Substitutions in a minibinder against a RelE/ParE family toxin

The target was a type II toxin-antitoxin system RelE/ParE family toxin from Herbaspirillum, possibly a single domain of it.

Target sequence: MGLSVQQLAAVQEVLQDATHANALAALRSALPRLVCSRCDQEDMRGETPYWRGHRYALYLVDTDAHCWRVVDGPDEASGVVIVRFS

Starting binder sequence: MLAALEAFVRDVVAANYSDREIDRAVDEYFERSGADPEDPFFRRHARRLKRFLRANRGRGSVNYDSEFNDDIESIVAFLESAQ

Folding the sequences together gives this model.
Amino acid sequence: MGLSVQQLAAVQEVLQDATHANALAALRSALPRLVCSRCDQEDMRGETPYWRGHRYALYLVDTDAHCWRVVDGPDEASGVVIVRFS
Amino acid sequence: MLAALEAFVRDVVAANYSDREIDRAVDEYFERSGADPEDPFFRRHARRLKRFLRANRGRGSVNYDSEFNDDIESIVAFLESAQ
């Protein structure tokens, strides 16, 4: 349960790498057990991102509870949501 | 789950529903799949599907672009977690 330091680093490396035409597919390939989803920036406006890069914001999510919940750190995270900046 | 969602999309596009009929059909599909309408990620994922259906309704066939294929996979990830 939760994301390791190595997994979180791998997520950030994928999101920072401009050569990926499809970041979501790259995330799923690199971390096949991680729940990965994309949402619109406006839908995530009230949530606090874990990390903001140049092209993406990263949210950590607990997907194991009854409702998905954005979490502050990797220990509770079972998935990620990304937002692509337009 | 993916094949079922793709069939749902094709059926709703072919039906040429009004905006309200699309909204109702999507919400019902999510609820029947186990999603909780009080989950804020319900609306976040459902909106993306509703937008696609509004843009494509009444077409005889639907070709997804790569962005919508990502959206379909995101919706599947959400609905599968709700089961």

All structures here were predicted, and every binding outcome was computed from them rather than measured.

Trial 1. E73Y probably left the binder holding the target more tightly than the starting design did, according to the prediction. In helix 4 of the binder, E73 had formed a salt bridge with R28 on a target helix, whereas tyrosine packed against that arginine. An aromatic ring offers arginine a broad, flat surface, which may have been worth more than an ion pair competing with water. This variant became the parent, the design on which further substitutions were made.

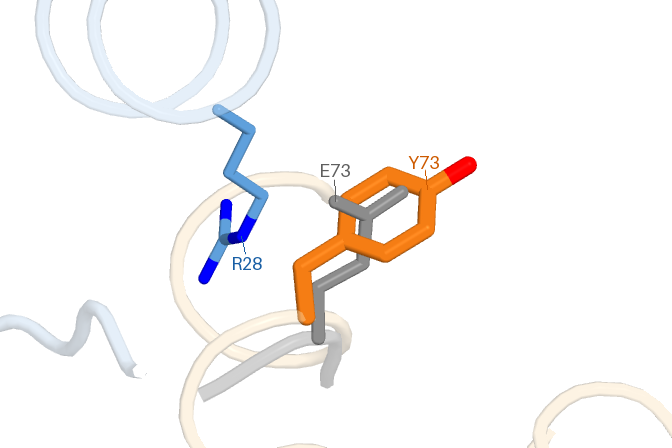
E73Y beside target R28, with the old side chain in gray, the new one in orange and the target in blue. Only one of the repeated predictions is pictured each time, with dashes for its possible hydrogen bonds; the text follows the consensus of the predictions, so the two can differ.

Trial 2. Our model estimated that H45L boosted binding. H45, in binder helix 3, had hydrogen-bonded to target S37 and rested against both S37 and W68. Leucine gave these up and settled against target C39, while binder S74 gained a backbone hydrogen bond to S37. A compact, branched hydrophobe may have fitted beside the cysteine better than the polar ring, letting helix 4 meet the target strand more closely. The new parent carried H45L/E73Y.

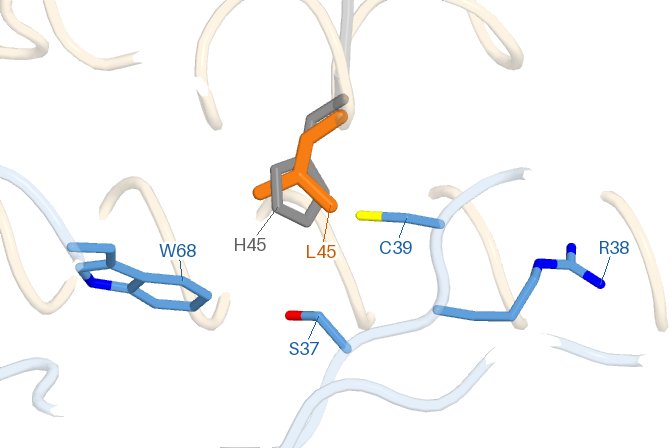
H45L with target S37, R38, C39 and W68.

Trial 3. Relative to the parent, F41L made the predicted interaction much weaker. The ring of F41, in binder helix 3, had sat among target C39, M44, W68, V70 and V81. With leucine, the complex could not be modelled with confidence, so no new contacts could be assigned. Leucine is smaller and lacks a flat face, and it probably could not fill this hydrophobic site. F41 was kept.

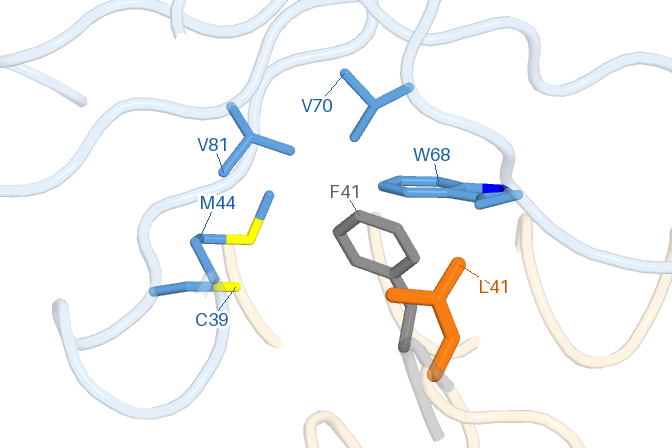
F41L with target C39, M44, W68, V70 and V81.

Trial 4. Taken on its own, K50Q appeared to disfavor binding strongly in the model. Neither lysine nor glutamine at this helix 3 position made a lasting contact with the target. Elsewhere, binder L45 lost its packing on target C39, and binder R47 its packing on target D43. The contacts did not explain why, although the lost positive charge may have mattered in a helix facing acidic target residues. K50 stayed.

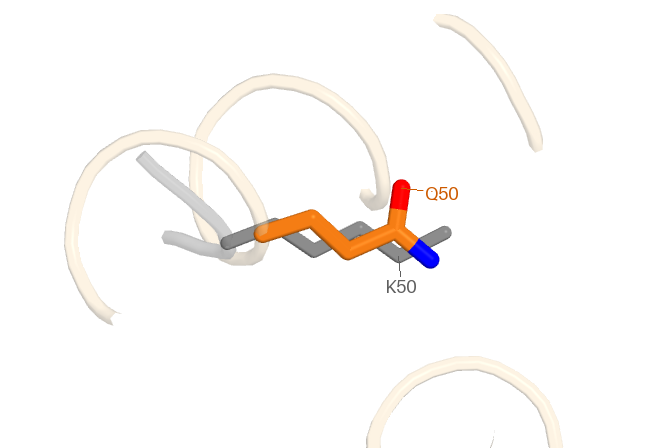
K50Q, with no target residue near enough to be drawn.

Trial 5. L45D probably left the binder holding the target far less tightly, as modelled. Leucine had lain against target C39, and the aspartate variant had no reliable placement on the target. A carboxylate is costly to strip of water, and this largely nonpolar spot probably offered little in return. The parent was unchanged.

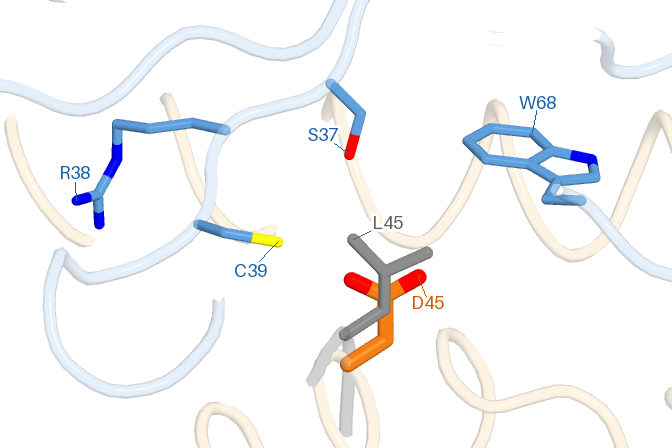
L45D with target S37, R38, C39 and W68.

Trial 6. Our model estimated that R47G diminished binding. R47, in binder helix 3, had both leaned on target D43 and formed a salt bridge with it, while glycine made no persistent contact. Losing the charge pair was a likely cause, and glycine also tends to loosen helices. The substitution was dropped.

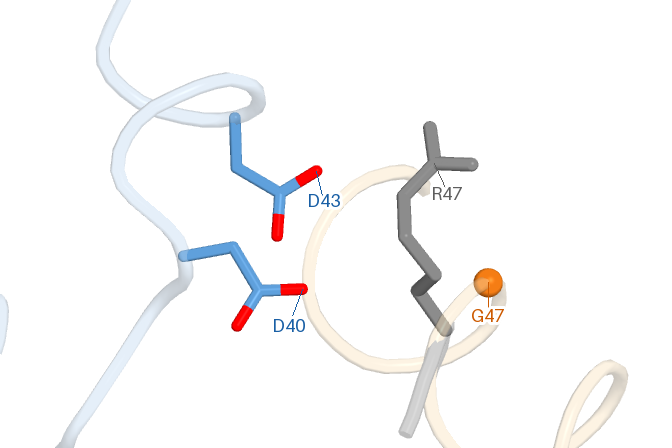
R47G with target D40 and D43.

Trial 7. Relative to the parent, D39V made the computed interaction much weaker. From the binder loop before helix 3, D39 had packed against target C67 and hydrogen-bonded to the backbone of target W68. The valine variant gave no trustworthy model of the complex. A valine side chain cannot hydrogen-bond, so the loop may have lost a tether close to binder F41. D39 was retained.

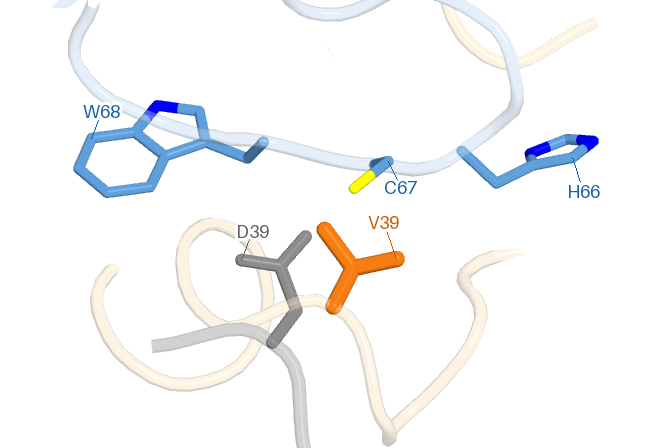
D39V with target H66, C67 and W68.

Trial 8. By itself, R47Y appeared to disfavor predicted binding strongly. Tyrosine only grazed target D43, where arginine had made a salt bridge. The packing of binder L45 on target C39 and the salt bridge from binder E67 to target R84 also disappeared. A bulky, neutral ring could not replace the positive charge and may have shifted the wider interface. R47 remained.

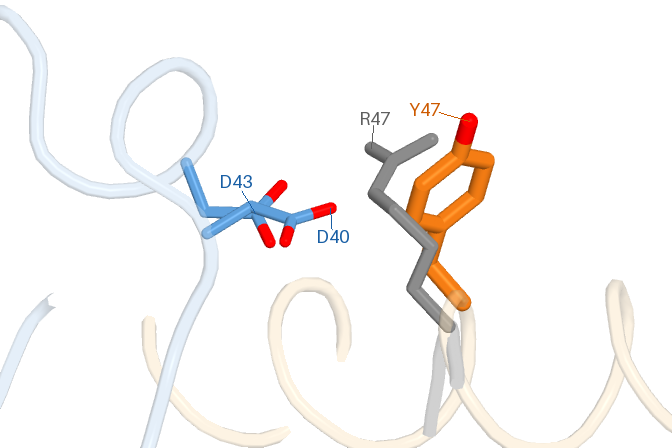
R47Y with target D40 and D43.

Trial 9. S66P probably left the binder holding the target less tightly, according to the model. Both serine and proline at this helix 4 position only brushed target N22, so the contacts did not account for the decline. Proline restricts the backbone and may have disturbed the neighboring binder residue E67. It was not carried forward.

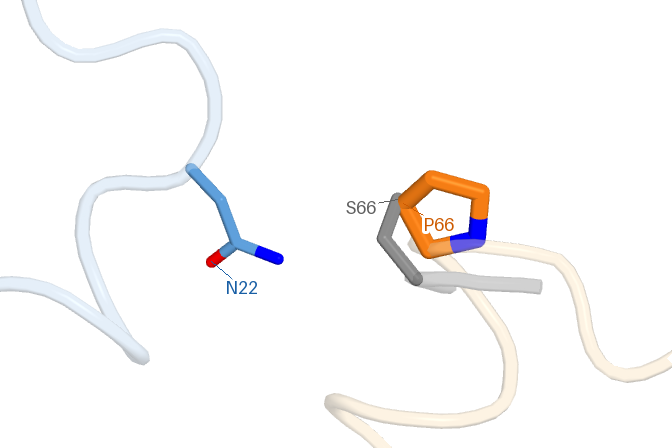
S66P beside target N22.

Trial 10. Our model estimated that L45M greatly diminished binding. Leucine's packing on target C39 gave way to glancing contacts with target S37, R38, C39 and W68, and binder R47 no longer packed on target D43. Methionine is also hydrophobic, but it is longer, unbranched and more flexible. Together with the histidine and aspartate results, this suggested that the site needed leucine's shape as well as its nonpolar character. L45 was kept.

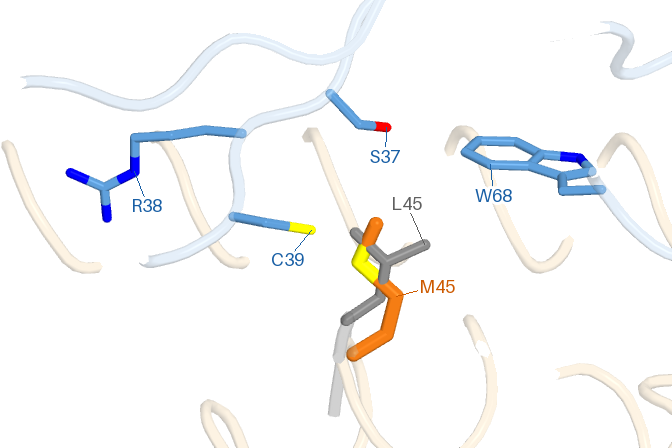
L45M with target S37, R38, C39 and W68.

Trial 11. Relative to the parent, D71E made the predicted interaction much weaker. D71, in binder helix 4, had formed a salt bridge with target R38, but glutamate found no stable partner. Binder E67 also lost its salt bridge and backbone hydrogen bond to R38, and binder R47 its packing on target D43. A new hydrogen bond from binder R48 to the R38 backbone did not compensate. Since the charge was unchanged, the extra methylene probably upset the arrangement of acids around R38. D71 stayed.

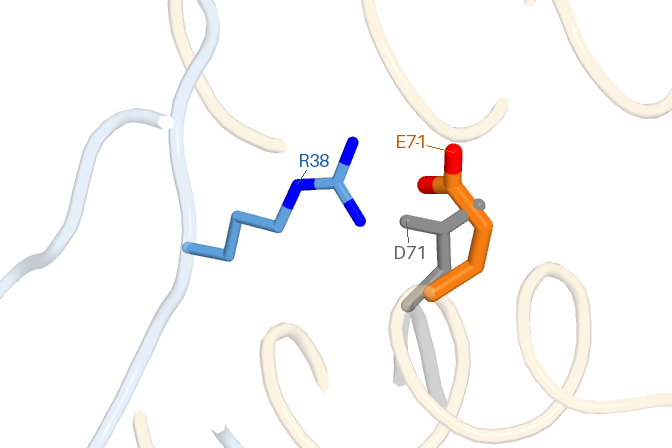
D71E beside target R38.

Trial 12. Taken alone, R47E appeared strongly unfavorable for modelled binding. Arginine's packing and salt bridge with target D43 were lost, and glutamate formed nothing steady in their place. The reversed charge was probably repelled by target D43 and nearby D40. Glycine, tyrosine and glutamate had all fallen short here, consistent with a need for a long, positive side chain. The parent stood.

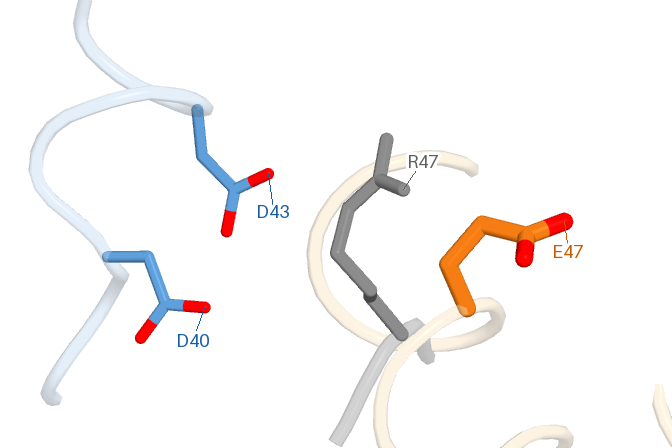
R47E with target D40 and D43.

Trial 13. S81G probably left the binder holding the target far less tightly, by the prediction. S81, near the end of binder helix 4, had hydrogen-bonded to target W68 and packed against it. Glycine did neither, and binder R47 lost its packing on target D43. Removing the side chain probably left this part of the tryptophan unsupported and may have frayed the helix. S81 was retained.

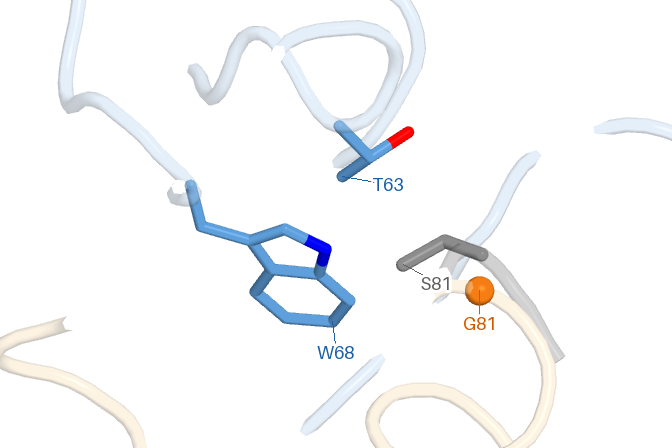
S81G with target T63 and W68.

Trial 14. Our model estimated that S81A diminished binding. Alanine preserved the packing on target W68 but could not make serine's hydrogen bond. Binder R47 also stopped packing on target D43 and gained a salt bridge with target D40. The loss was smaller than with glycine, suggesting that both the packing and the hydroxyl of serine contributed. The substitution was set aside.

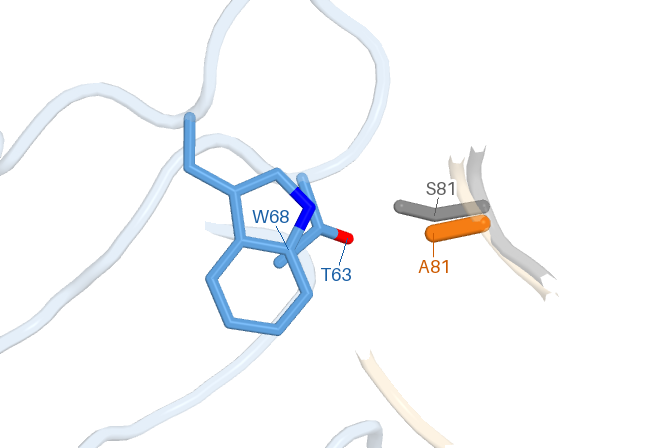
S81A with target T63 and W68.

Trial 15. Relative to the parent, E67S made the computed interaction much weaker. E67, in binder helix 4, had formed salt bridges with target R38 and R84, along with a backbone hydrogen bond to R38. Serine kept the backbone bond and added its own hydrogen bond to R38, but both salt bridges were gone. Binder L45 and R47 also lost their packing on target C39 and D43, respectively. A short, neutral side chain was apparently a poor match for the paired arginines. E67 remained.

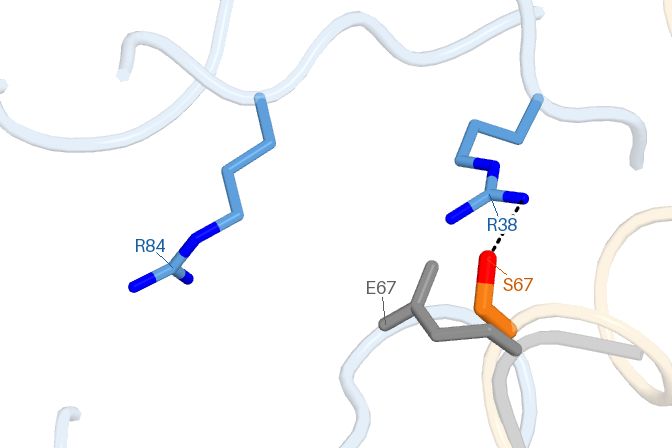
E67S with target R38 and R84.

Trial 16. On its own, E67Q appeared to disfavor binding strongly in the model. Glutamine hydrogen-bonded to target R38 but lacked glutamate's salt bridges and backbone bond. Binder R47 and R48 picked up salt bridges with target E42 and D43, respectively, while the packing of L45 on target C39 and of R47 on D43 was lost. Because glutamine is nearly the same size as glutamate, the result pointed to the negative charge as the important feature. The parent was kept.

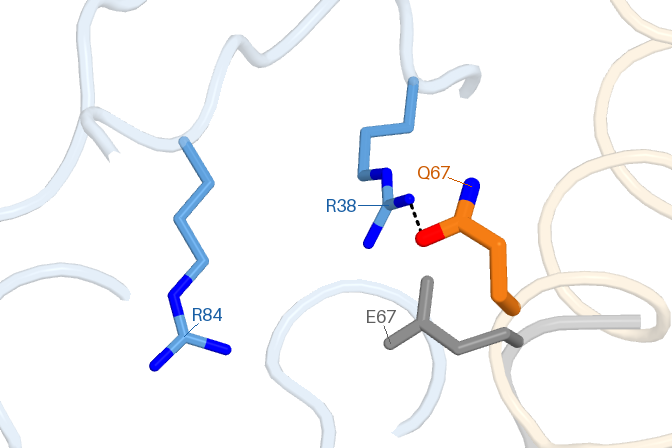
E67Q with target R38 and R84.

Trial 17. Y73Q probably left the binder holding the target far less tightly, as computed. Glutamine still packed on target R28, as tyrosine had, while binder R47 lost its packing on target D43 and gained a salt bridge with target E42. Simply touching R28 was therefore not enough. Glutamine offers neither tyrosine's aromatic face nor the original glutamate's charge, which may explain the result. Y73 stayed.

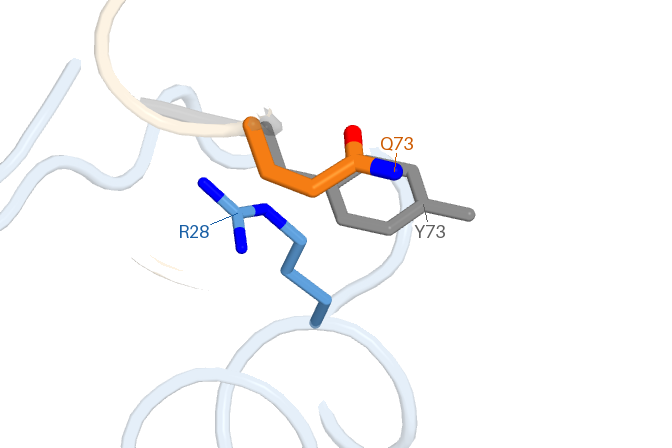
Y73Q beside target R28.

Trial 18. Our model estimated that E67A greatly diminished binding. Alanine kept only the backbone hydrogen bond to target R38, losing the salt bridges to R38 and R84. Once again, binder L45 and R47 no longer packed on target C39 and D43. As with serine and glutamine, removing the charge seemed to unsettle contacts well beyond position 67. The substitution was not adopted.

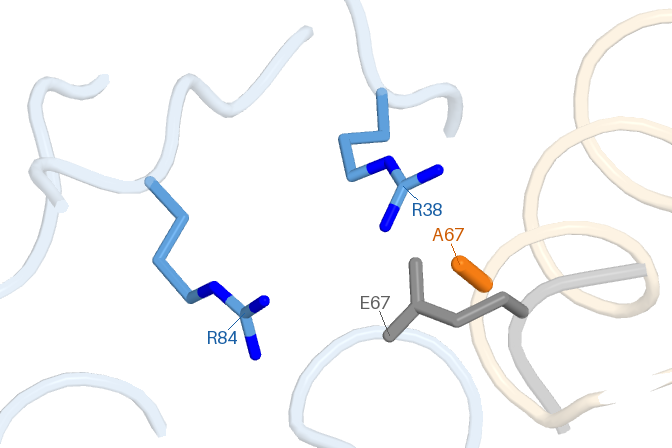
E67A with target R38 and R84.

The best design was the H45L/E73Y variant from trial 2. It was predicted to bind far better than the starting design, and its interface was modelled with confidence.

Final binder sequence: MLAALEAFVRDVVAANYSDREIDRAVDEYFERSGADPEDPFFRRLARRLKRFLRANRGRGSVNYDSEFNDDIYSIVAFLESAQ

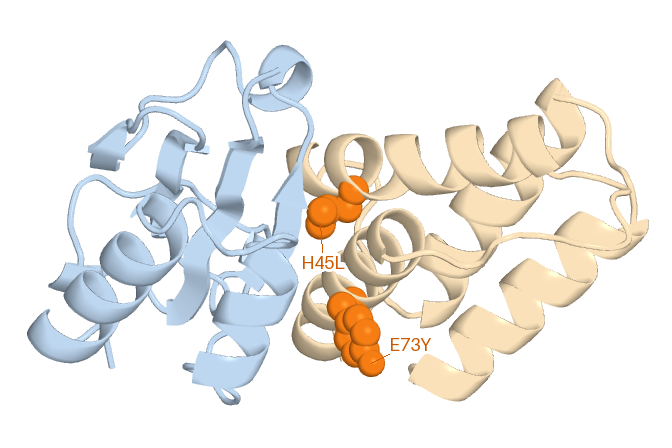
The final complex, with the target in pale blue, the binder in pale orange and the substituted side chains L45 and Y73 as orange spheres.

Against this target, the predictions favored a closely fitted hydrophobic center. Binder position 41 needed the large ring of phenylalanine among target C39, M44, W68, V70 and V81, and position 45 did best with leucine against C39. Target W68 was also held by binder D39 at its backbone and by the small hydroxyl side chain of S81. At binder position 73, an aromatic ring against target R28 was preferred to glutamate or glutamine.

Around that center, the predictions favored complementary charges with the right reach: binder E67 for target R38 and R84, the shorter D71 for R38, and R47 for target D43. Binder D36, R44, R48, R51, D70, S74 and F78 also contacted the target, but their importance was not tested. The changes to avoid, by these predictions, were neutralizing or reversing the paired charges, lengthening D71, shrinking F41, placing an acid or methionine at 45, and removing the hydrogen-bonding groups at 39 and 81. Glutamine at 50 and proline at 66 were also disfavored, so even positions with little or no target contact were not free to vary.